# Fitting a nanobody to a fungal A/B barrel protein

The starting design is a nanobody placed against a stress-response A/B barrel domain-containing protein from Cadophora.

Target sequence: MGGIIRVIMCKIPSEKGQQEFIELYRTMGATAVKDKKPYIVSLTIGVIYPDERSKGFNVVGKTEFKDLDDMKYYEIECEAHQKMKVRAHEIGIEDYILAYYEPAVEVTH

Starting nanobody: QVQLVEYGGGSVQAGGYLRLSCVASGSISNISVVGWYRQAPGKERELVASIIRSGYTDYADSVKGRFTISRDNAKNTVYLQMNSLKPEDTAVYYCAAFDSLLPFSPYWGQGTQVTVSS

The two are predicted to dock like this:
């Protein structure tokens, strides 16, 4: 079984705001450490392709952690993530969906 | 379920000082970041200073060296010491608190007026 996947989908009305949010993730991903070492296994963020089924959500971030303890550290203790939250508030995010899970199936080719 | 109340606003001459307090109550165990914001008439609200759970602080360039944010965990209070005040610092000052489990929606205080006269 793999680690923990955390997904956040956001409604960000302005395209400028979408790009600013992506840049915040870039900075956070480059600087996030636990005990002075990188701990985020992987990080992706992107603009969602236009589609009515996305129900207005237009940016999606995905973070992978080794285990639930690292995901909890990300949420509660990680300095880089806390700094990002302050900046993200200024962007005008209208709504979000957040989920995290342990993958039950993993297939790679 | 977090309430924030700001204290310490008032009127002062340029070059003076004030100390603002933000007192938090309610379900505060998950508060990870506290920020001071200000809004002058006709301007957008701007971040002035922030402090995170570890004690790391950050400041807007316009207040660096003059303002200091600090925390007293025993009193659930965050302070903004404002020295060398300028007329440009005149604004309503707001405290905002960010829950670690809520990514973007801070709790807000009601604000306190700071007026700096020349």
């Amino acid at each position: 079984m793999g680690g923990i996947i955390r997904v956040i989908m956001c409604k960000i009305p302005s395209e400028k705001g979408q790009q600013e949010f992506i840049e915040l993730y870039r900075t956070m991903g480059a600087t996030a450490v636990k005990d002075k070492k990188p701990y985020i296994v992987s990080l992706t963020i992107g603009v969602i392709y236009p589609d009515e089924r996305s129900k207005g959500f237009n940016v999606v971030g995905k973070t992978e952690f080794k285990d639930l303890d690292d995901m909890k550290y990300y949420e509660i203790e990680c300095e880089a993530h806390q700094k990002m939250k302050v900046r993200a508030h200024e962007i005008g995010i209208e709504d979000y969906i957040l989920a995290y899970y342990e993958p039950a199936v993993e297939v790679t080719h | 379920q977090v309430q924030l109340v700001e204290y310490g606003g008032g009127s002062v001459q340029a070059g003076g000082y004030l100390r603002l307090s933000c007192v938090a109550s309610g379900s505060i165990s998950n508060i990870s970041v506290v920020g001071w914001y200000r809004q002058a008439p006709g301007k957008e609200r701007e971040l002035v200073a922030s402090i995170i759970r570890s004690g790391y602080t950050d400041y807007a360039d316009s207040v660096k060296g003059r303002f200091t944010i600090s925390r007293d965990n025993a009193k659930n209070t965050v302070y903004l010491q404002m020295n060398s005040l300028k007329p440009e610092d005149t604004a309503v000052y707001y405290c905002a608190a960010f829950d670690s489990l809520l990514p973007f929606s801070p709790y807000w205080g009601q604000g306190t007026q700071v007026t700096v006269s020349s």

Numbering runs sequentially along each chain and follows no antibody scheme. The nanobody's CDR1 and CDR2 lie against a helical stretch of the target around Glu79, Gln82 and Val86. CDR3 reaches toward the target's strands, setting Phe104 among mostly hydrophobic side chains, while the framework helps cover target His89.

All structures and outcomes here come from computation, and no affinity has been measured. Each round edits the nanobody and compares it with the reference, the best design so far.

## 1. Val33Ala and Leu101Gly

Val33 rests on target Gln82 and Val86, while Leu101 only grazes target Glu75 and Lys85. What happens when both shrink?

Result: Predicted binding is essentially unchanged, and the reference stays. Ala33 barely reaches target Val86, and Gly101 skims Lys85. Neither original side chain appears essential here.

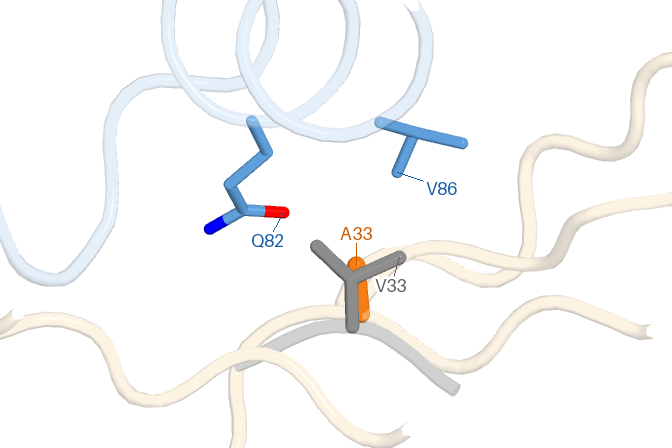
Val33Ala beside target Gln82 and Val86, with the old side chain gray, the new one orange and target residues blue. Dashes in these pictures mark polar contacts in a single prediction; the description keeps to bonds found in a majority of the models.

## 2. Leu102Phe and Pro103Arg

Leu102 brushes target Lys85 and Tyr96, and Pro103 sits against target Ile8 and Tyr96. Is there room for larger residues?

Result: Predicted affinity falls, and the edits are dropped. The model cannot place this variant reliably, so its contacts offer no explanation.

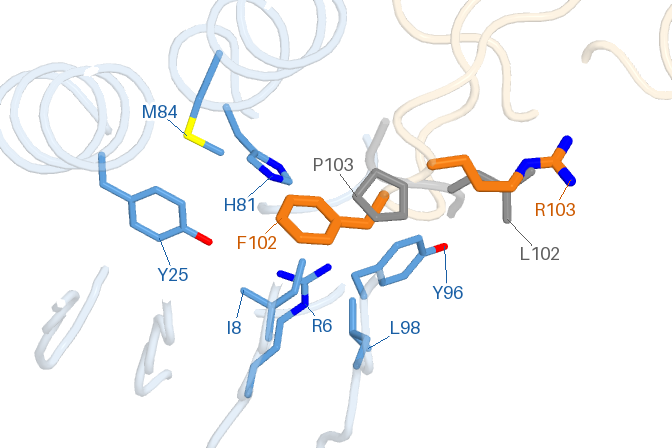
Pro103Arg and Leu102Phe near target Ile8, Tyr96 and Leu98.

## 3. Arg53Ser and Leu102Gly

Arg53 lightly touches target Ile76, Glu77 and Gln82, and Leu102 is similarly peripheral. Does trimming them matter?

Result: Predicted affinity holds about level, so the reference stands. Ser53 hydrogen-bonds to target Gln82 through both backbone and side chain, but Pro103 leaves target Ile8. Gain and loss may cancel.

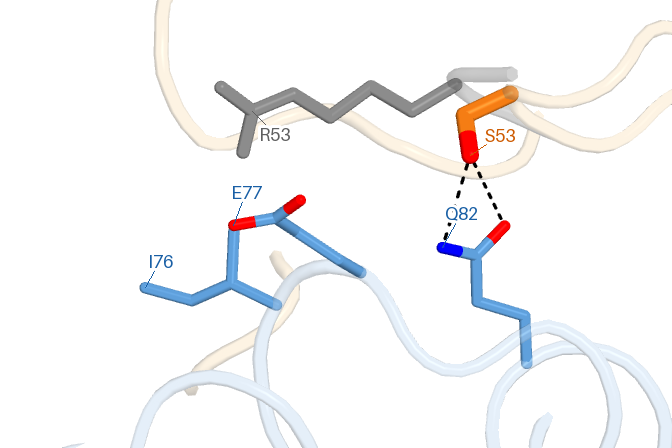
Arg53Ser with target Ile76, Glu77 and Gln82.

## 4. Ser100Glu and Pro103Asn

Ser100 contacts target Ile76, and its backbone bonds to target Lys85. Pro103 covers target Ile8 and Tyr96. How does a more polar loop fare?

Result: The modelled interaction gets weaker, and neither edit is kept. Glu100 retains serine's contacts, but Asn103 finds no stable partner and Phe104 loses target Cys10. Proline's ring may help seat the loop.

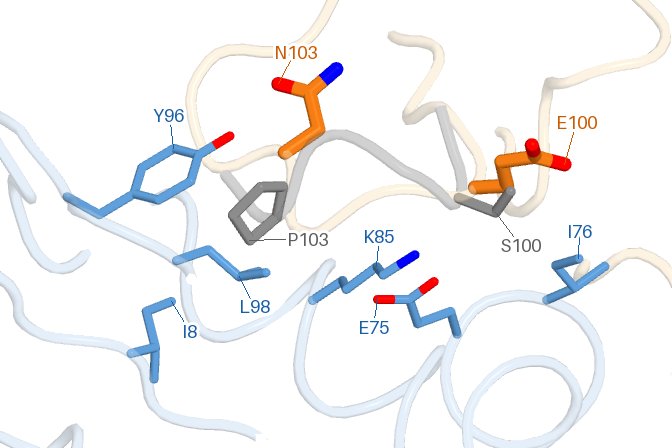
Ser100Glu and Pro103Asn near target Ile8, Ile76, Lys85 and Tyr96.

## 5. Tyr56Val and Phe104Tyr

Tyr56 lies across target Glu79 and Lys83. Phe104 nestles among target Ile8, Cys10, Phe21, Ala88, Ile93 and Tyr96, with a backbone bond to His89. What follows from removing one ring and adding a hydroxyl to the other?

Result: Predicted binding is about the same, leaving the reference in place. Val56 loses target Lys83, and Tyr104 keeps most of the pocket but loses Cys10 and the His89 bond. New hydrogen bonds from binder Ser32, Tyr37 and Leu47 may compensate.

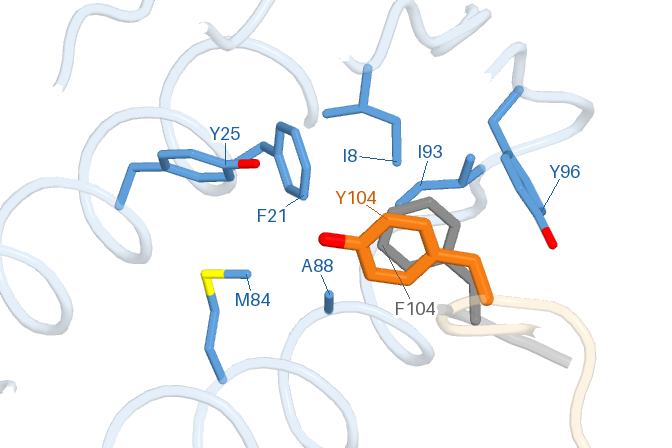
Phe104Tyr among target Ile8, Phe21, Tyr25, Ala88, Ile93 and Tyr96.

## 6. Ser100Met, Phe104Pro and Pro106Lys

Ser100 meets target Ile76 and Lys85, Phe104 fills the pocket, and Pro106 leans on target His89. How does CDR3 respond to changing all three?

Result: Predicted affinity falls sharply, and the variant is discarded. No dependable pose emerges. Losing the pocket's aromatic ring is a plausible cause, though the edits cannot be separated.

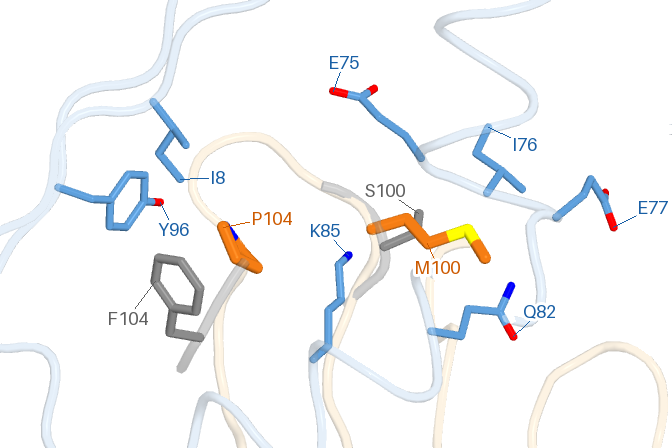
Phe104Pro and Ser100Met laid onto the reference pose, near target Ile8, Ile76, Lys85 and Tyr96.

## 7. Ile52Thr, Arg53Thr and Phe98Trp

Ile52 contacts target Glu79 and Gln82, Arg53 hardly engages, and Phe98 touches target His89. What do two threonines and a larger ring bring?

Result: Predicted affinity rises, making this the new reference. Thr52 keeps only target Gln82, which Thr53 now both packs against and hydrogen-bonds. Trp98 spans target Lys85, Val86 and His89. Short polar groups plausibly suit the glutamine's amide while the broad indole covers more helix, but the credit is shared.

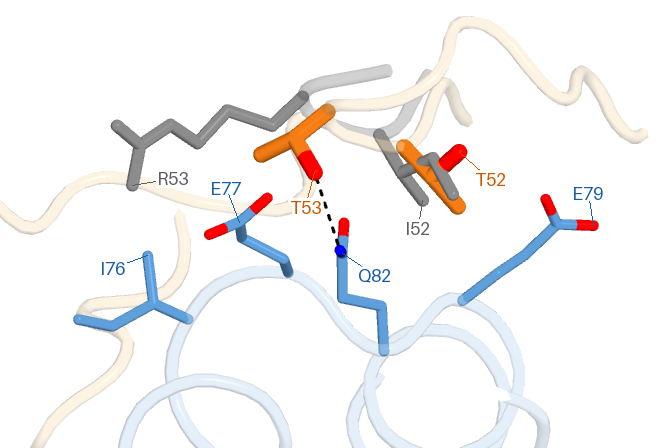
Arg53Thr and Ile52Thr facing target Ile76, Glu77, Glu79 and Gln82.

## 8. Pro103Ser and Ser105Arg

Pro103 still lies on target Ile8 and Tyr96, while Ser105 just reaches target His89. What do serine and arginine do in their places?

Result: Predicted binding is reduced, and the edits are set aside. Ser103 keeps target Tyr96 but loses Ile8, and Arg105 merely grazes target Glu94. The lost hydrophobic contact seems to go uncompensated.

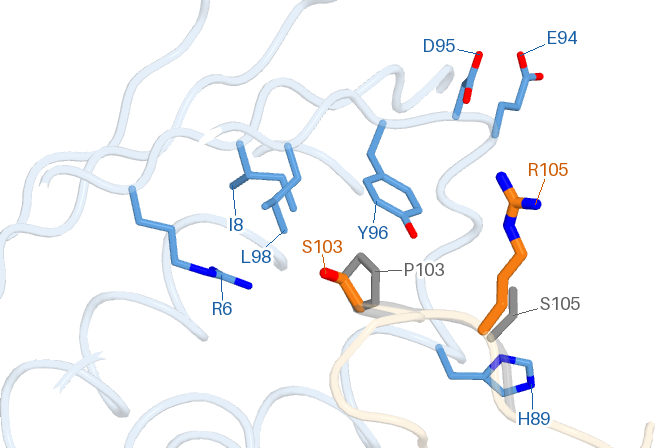
Pro103Ser and Ser105Arg near target Ile8, His89, Glu94 and Tyr96.

## 9. Thr53Leu and Pro103Ser

Thr53 holds target Gln82 by packing and hydrogen bonds, and Pro103 bridges target Ile8 and Tyr96. How does serine fare alongside leucine?

Result: Predicted affinity is lower, so the reference remains. Leu53, lacking a hydroxyl, keeps only the backbone bond to target Gln82. Ser103 gains a backbone bond to target Tyr96 but again loses Ile8. Either loss could matter.

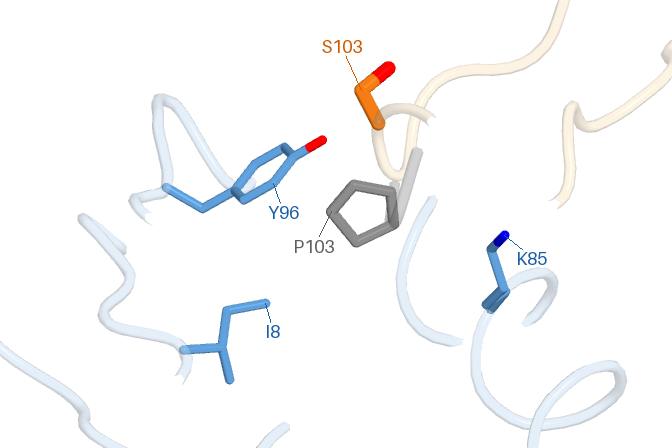
Pro103Ser beside target Ile8, Lys85 and Tyr96.

## 10. Ser100Trp and Pro103Met

Ser100 adjoins target Ile76 and Lys85, and Pro103 adjoins target Ile8 and Tyr96. What does extra hydrophobic bulk do?

Result: The modelled interaction weakens, and both edits are dropped. Trp100 adds target Glu75, while Met103 exchanges Ile8 for target Leu98. Binder Thr53, Trp98 and Asp99 each lose a contact, suggesting that the bulk displaces the loops.

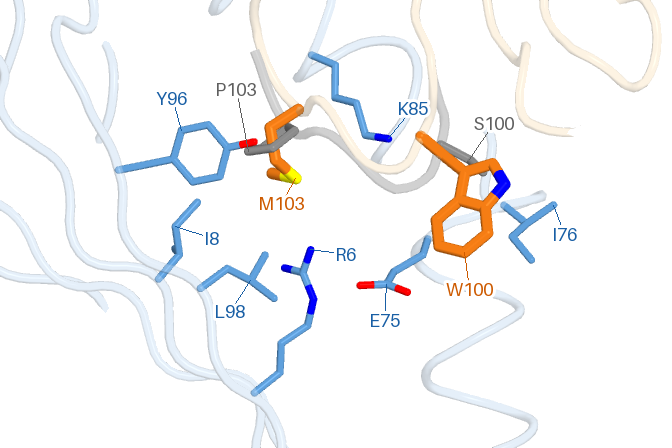
Pro103Met and Ser100Trp near target Ile8, Glu75, Ile76, Tyr96 and Leu98.

## 11. Leu101Asn and Phe104Tyr

Leu101 barely meets target Glu75 and Lys85, while Phe104 occupies the pocket. Does tyrosine behave differently in this company?

Result: Predicted binding is improved, and this becomes the reference. Asn101's backbone bonds to target Tyr96. Tyr104 packs against just Ala88 and Ile93 of the pocket, keeping the His89 bond. Three CDR3 backbone bonds to target Lys85 disappear as CDR1 gains bonds to Lys85 and Gln82. The gain may come from this reseating, and neither edit can claim it alone.

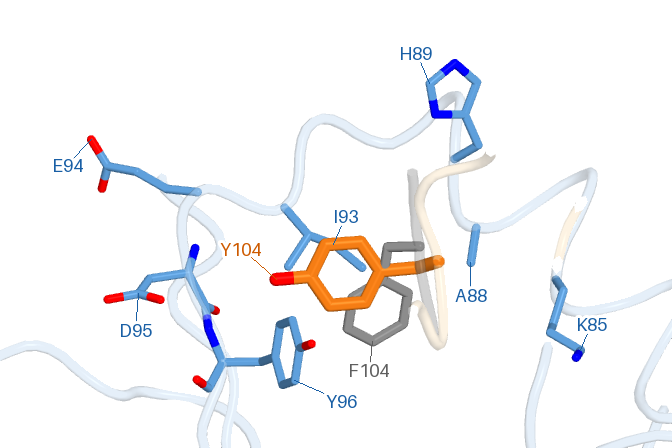
Phe104Tyr near target Ala88, His89, Ile93 and Tyr96.

## 12. Asn30Phe, Ile31Met and Trp98Glu

Asn30 rests on target Ile76, which Ile31 only brushes. Trp98 covers target Lys85, Val86 and His89 and bonds to Lys85's backbone. What if CDR1 grows more hydrophobic and position 98 turns acidic?

Result: Predicted affinity is much lower, and the variant is rejected. Phe30 and Met31 make no lasting contact, and Ser32 also leaves target Ile76. Glu98 hydrogen-bonds to target His89 but uncovers Val86. Lost nonpolar packing probably outweighs the new polar contacts.

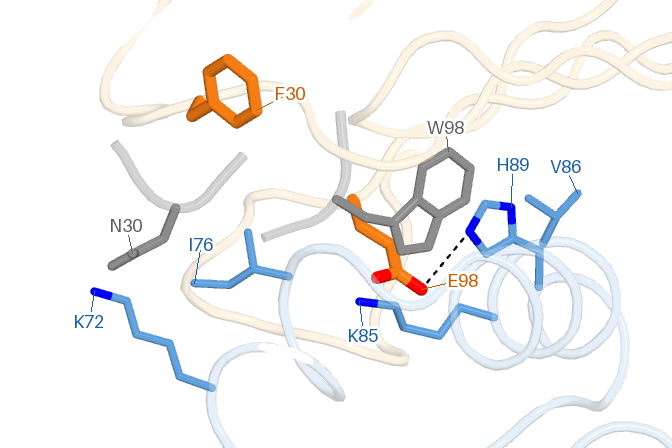
Trp98Glu and Asn30Phe near target Ile76, Lys85, Val86 and His89.

## 13. Tyr56Gln and Asp99Asn

Tyr56 packs against target Glu79 and Lys83, and Asp99 now scarcely touches target Lys85. How do two amides compare?

Result: The modelled interaction gets stronger, giving a new reference. Gln56 hydrogen-bonds to both Glu79 and Lys83 of the target, and Thr52 also bonds to Glu79. An amide both donates and accepts hydrogen bonds, which likely suits this oppositely charged pair. Asn99 stays marginal, though removing its charge could contribute.

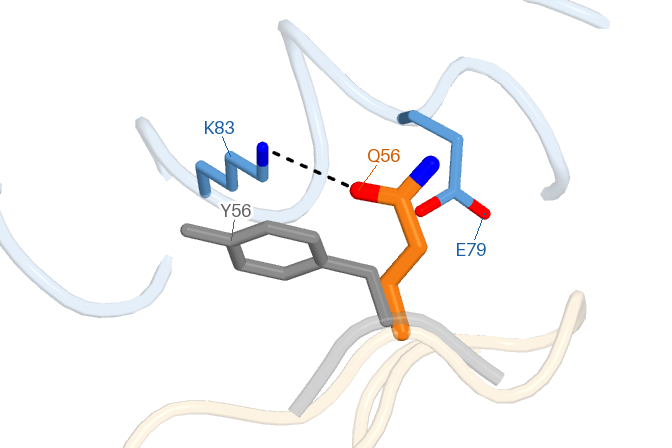
Tyr56Gln with target Glu79 and Lys83.

## 14. Ile31Val and Asn101Leu

Ile31 skims target Ile76, and Asn101 bonds to target Tyr96 through its backbone. Do these side chains matter?

Result: Predicted affinity falls, so the reference is retained. Val31 still skims target Ile76, and Leu101 keeps the backbone bond. The contacts do not explain the decline.

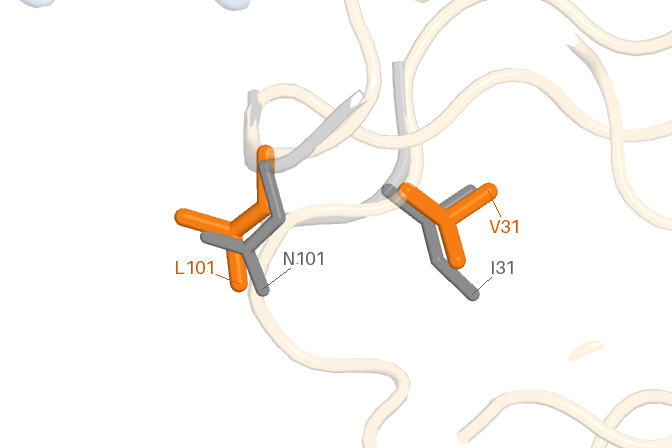
Asn101Leu and Ile31Val, with no target residue close enough to be drawn.

## 15. Leu102Asp and Pro106Arg

Leu102 lightly touches target Tyr96, and Pro106 rests on target His89. What do charged residues offer here?

Result: Predicted binding is greatly reduced, and neither edit survives. Asp102 and Arg106 hydrogen-bond to those respective partners, but CDR1 loses contacts with target Ile76 and Gln56 loses its Glu79 bond. The local gains may come at the expense of the overall fit.

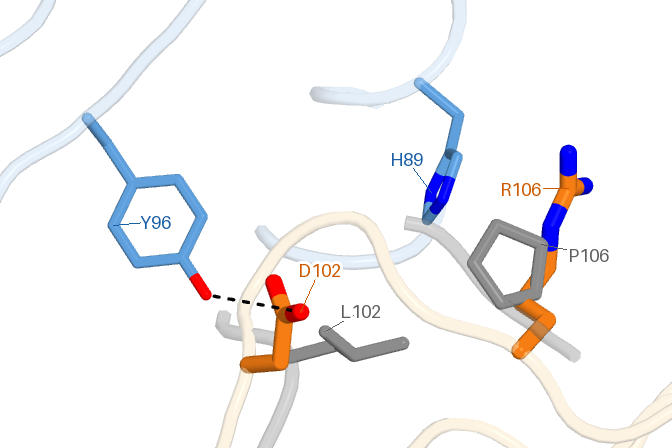
Pro106Arg and Leu102Asp beside target His89 and Tyr96.

## 16. Thr53Arg, Gln56Tyr and Trp98Phe

Thr53 engages target Gln82, Gln56 links target Glu79 and Lys83, and Trp98 covers target Lys85, Val86 and His89. What if all three revert to their starting residues?

Result: The modelled interaction gets far weaker, and the reference stands. Arg53 forms a salt bridge with target Glu77, and Phe98 keeps tryptophan's partners. However, the side-chain bonds from positions 53 and 56 to target Gln82, Glu79 and Lys83 vanish, and CDR1 slips from Ile76. The salt bridge apparently cannot replace that network.

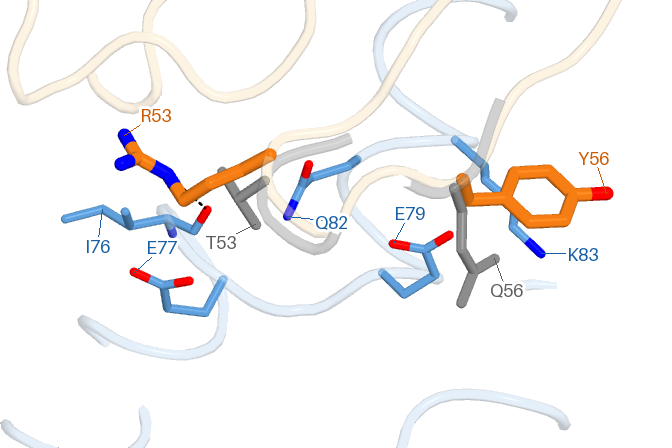
Thr53Arg and Gln56Tyr facing target Ile76, Glu77, Glu79, Gln82 and Lys83.

## 17. Thr53Ser and Tyr104Leu

Thr53 packs and bonds with target Gln82. In the current reference, Tyr104 contacts target Ile8, Phe21, Met84, Ala88 and Ile93 and hydrogen-bonds to Tyr25. Will smaller residues serve?

Result: Predicted affinity drops steeply, and the edits are discarded. Ser53 keeps its bonds to target Gln82 but loses the packing. Leu104 reaches only target Ile8, Ile93 and Tyr96, so it probably underfills the pocket, and it cannot bond to Tyr25.

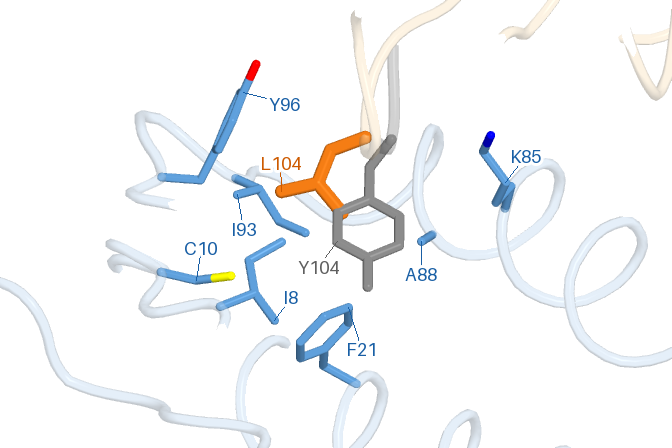
Tyr104Leu among target Ile8, Phe21, Ala88, Ile93 and Tyr96.

## 18. Thr53Ser and Tyr104Phe

Again Thr53 sits on target Gln82 and Tyr104 bonds to target Tyr25 in the pocket. What if position 104 keeps a ring?

Result: Predicted affinity is again far lower, so the reference stays. Phe104 packs widely but lacks the Tyr25 bond, Ser53 loses its packing, and Asn101 loses its bond to target Tyr96. Tyrosine's hydroxyl may matter in this setting, although round 5 showed no advantage. Thr53Ser, shared with round 17, could equally be responsible.

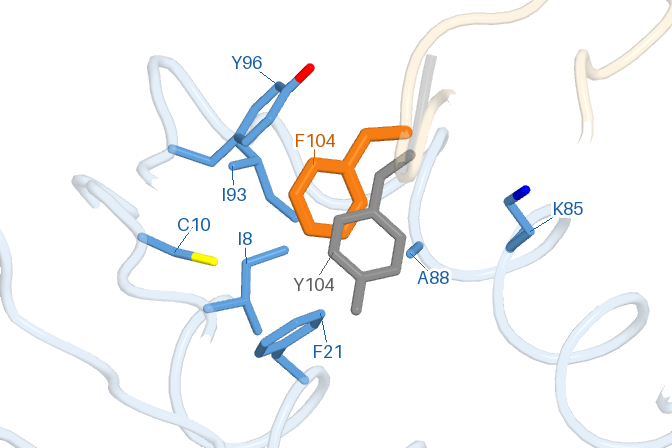
Tyr104Phe among target Ile8, Cys10, Phe21, Ala88, Ile93 and Tyr96.

## 19. Val33Leu, Trp98Phe and Asn101Trp

Val33 rests on target Gln82 and Val86, with a backbone bond to Gln82. Trp98 spans target Lys85, Val86 and His89, and Asn101 bonds to target Tyr96. What does redistributing bulk do?

Result: Predicted binding is sharply reduced, and the variant is dropped. Leu33 gains target Lys85 but loses its backbone bond, Phe98 retains only Val86, and Trp101 hardly touches Tyr96. CDR1 also loses contacts with target Ile76, suggesting a shifted fit.

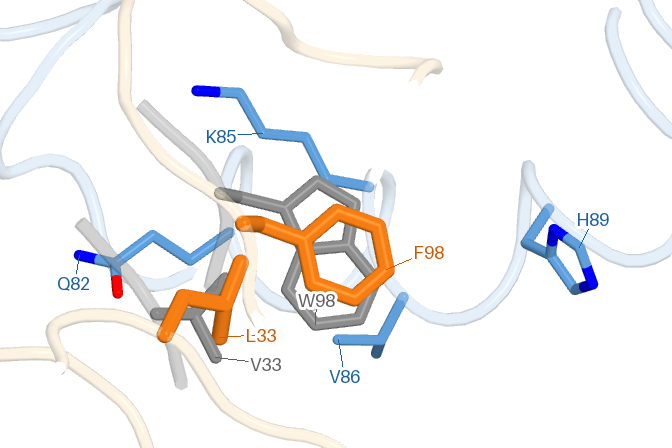
Val33Leu and Trp98Phe against target Gln82, Lys85, Val86 and His89.

## The best design and what the target wants

The round 13 design is best overall, with a confidently modelled interface and much higher predicted affinity than the start. It carries Ile52Thr, Arg53Thr, Tyr56Gln, Phe98Trp, Asp99Asn, Leu101Asn and Phe104Tyr.

Final nanobody: QVQLVEYGGGSVQAGGYLRLSCVASGSISNISVVGWYRQAPGKERELVASITTSGQTDYADSVKGRFTISRDNAKNTVYLQMNSLKPEDTAVYYCAAWNSNLPYSPYWGQGTQVTVSS

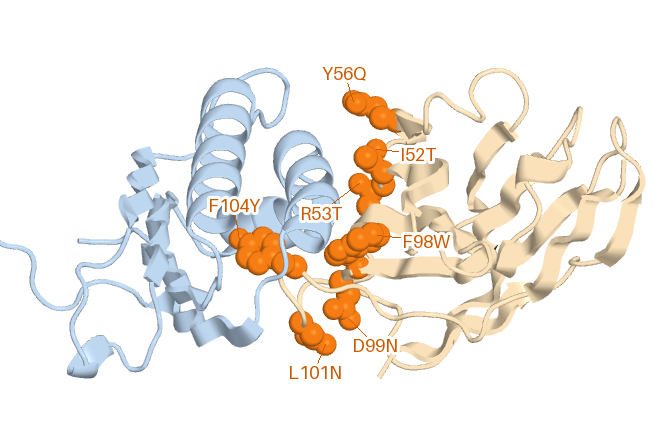
The final complex, with the target pale blue, the binder pale orange and side chains that differ from the start as orange spheres.

Because the edits came in groups, preferences at single positions are inferences. Along the target's helix, the predictions favor compact, neutral hydrogen-bonding residues in CDR2: Thr52 and Thr53 at target Glu79 and Gln82, and Gln56 between target Glu79 and Lys83. They favor a broad aromatic, Trp98, over target Lys85, Val86 and His89, with binder Asn30 and Ser32 staying against target Ile76.

At the pocket, the predictions favor Tyr104, its ring among hydrophobic side chains and its hydroxyl reaching target Tyr25. They also favor Asn101 near target Tyr96, Pro103 on target Ile8 and Tyr96, and Pro106 on target His89. Every variant replacing either proline has lower predicted affinity. The predictions argue against removing the ring at 104, adding charges to CDR3, or gaining a local contact while loosening the hold on the helix.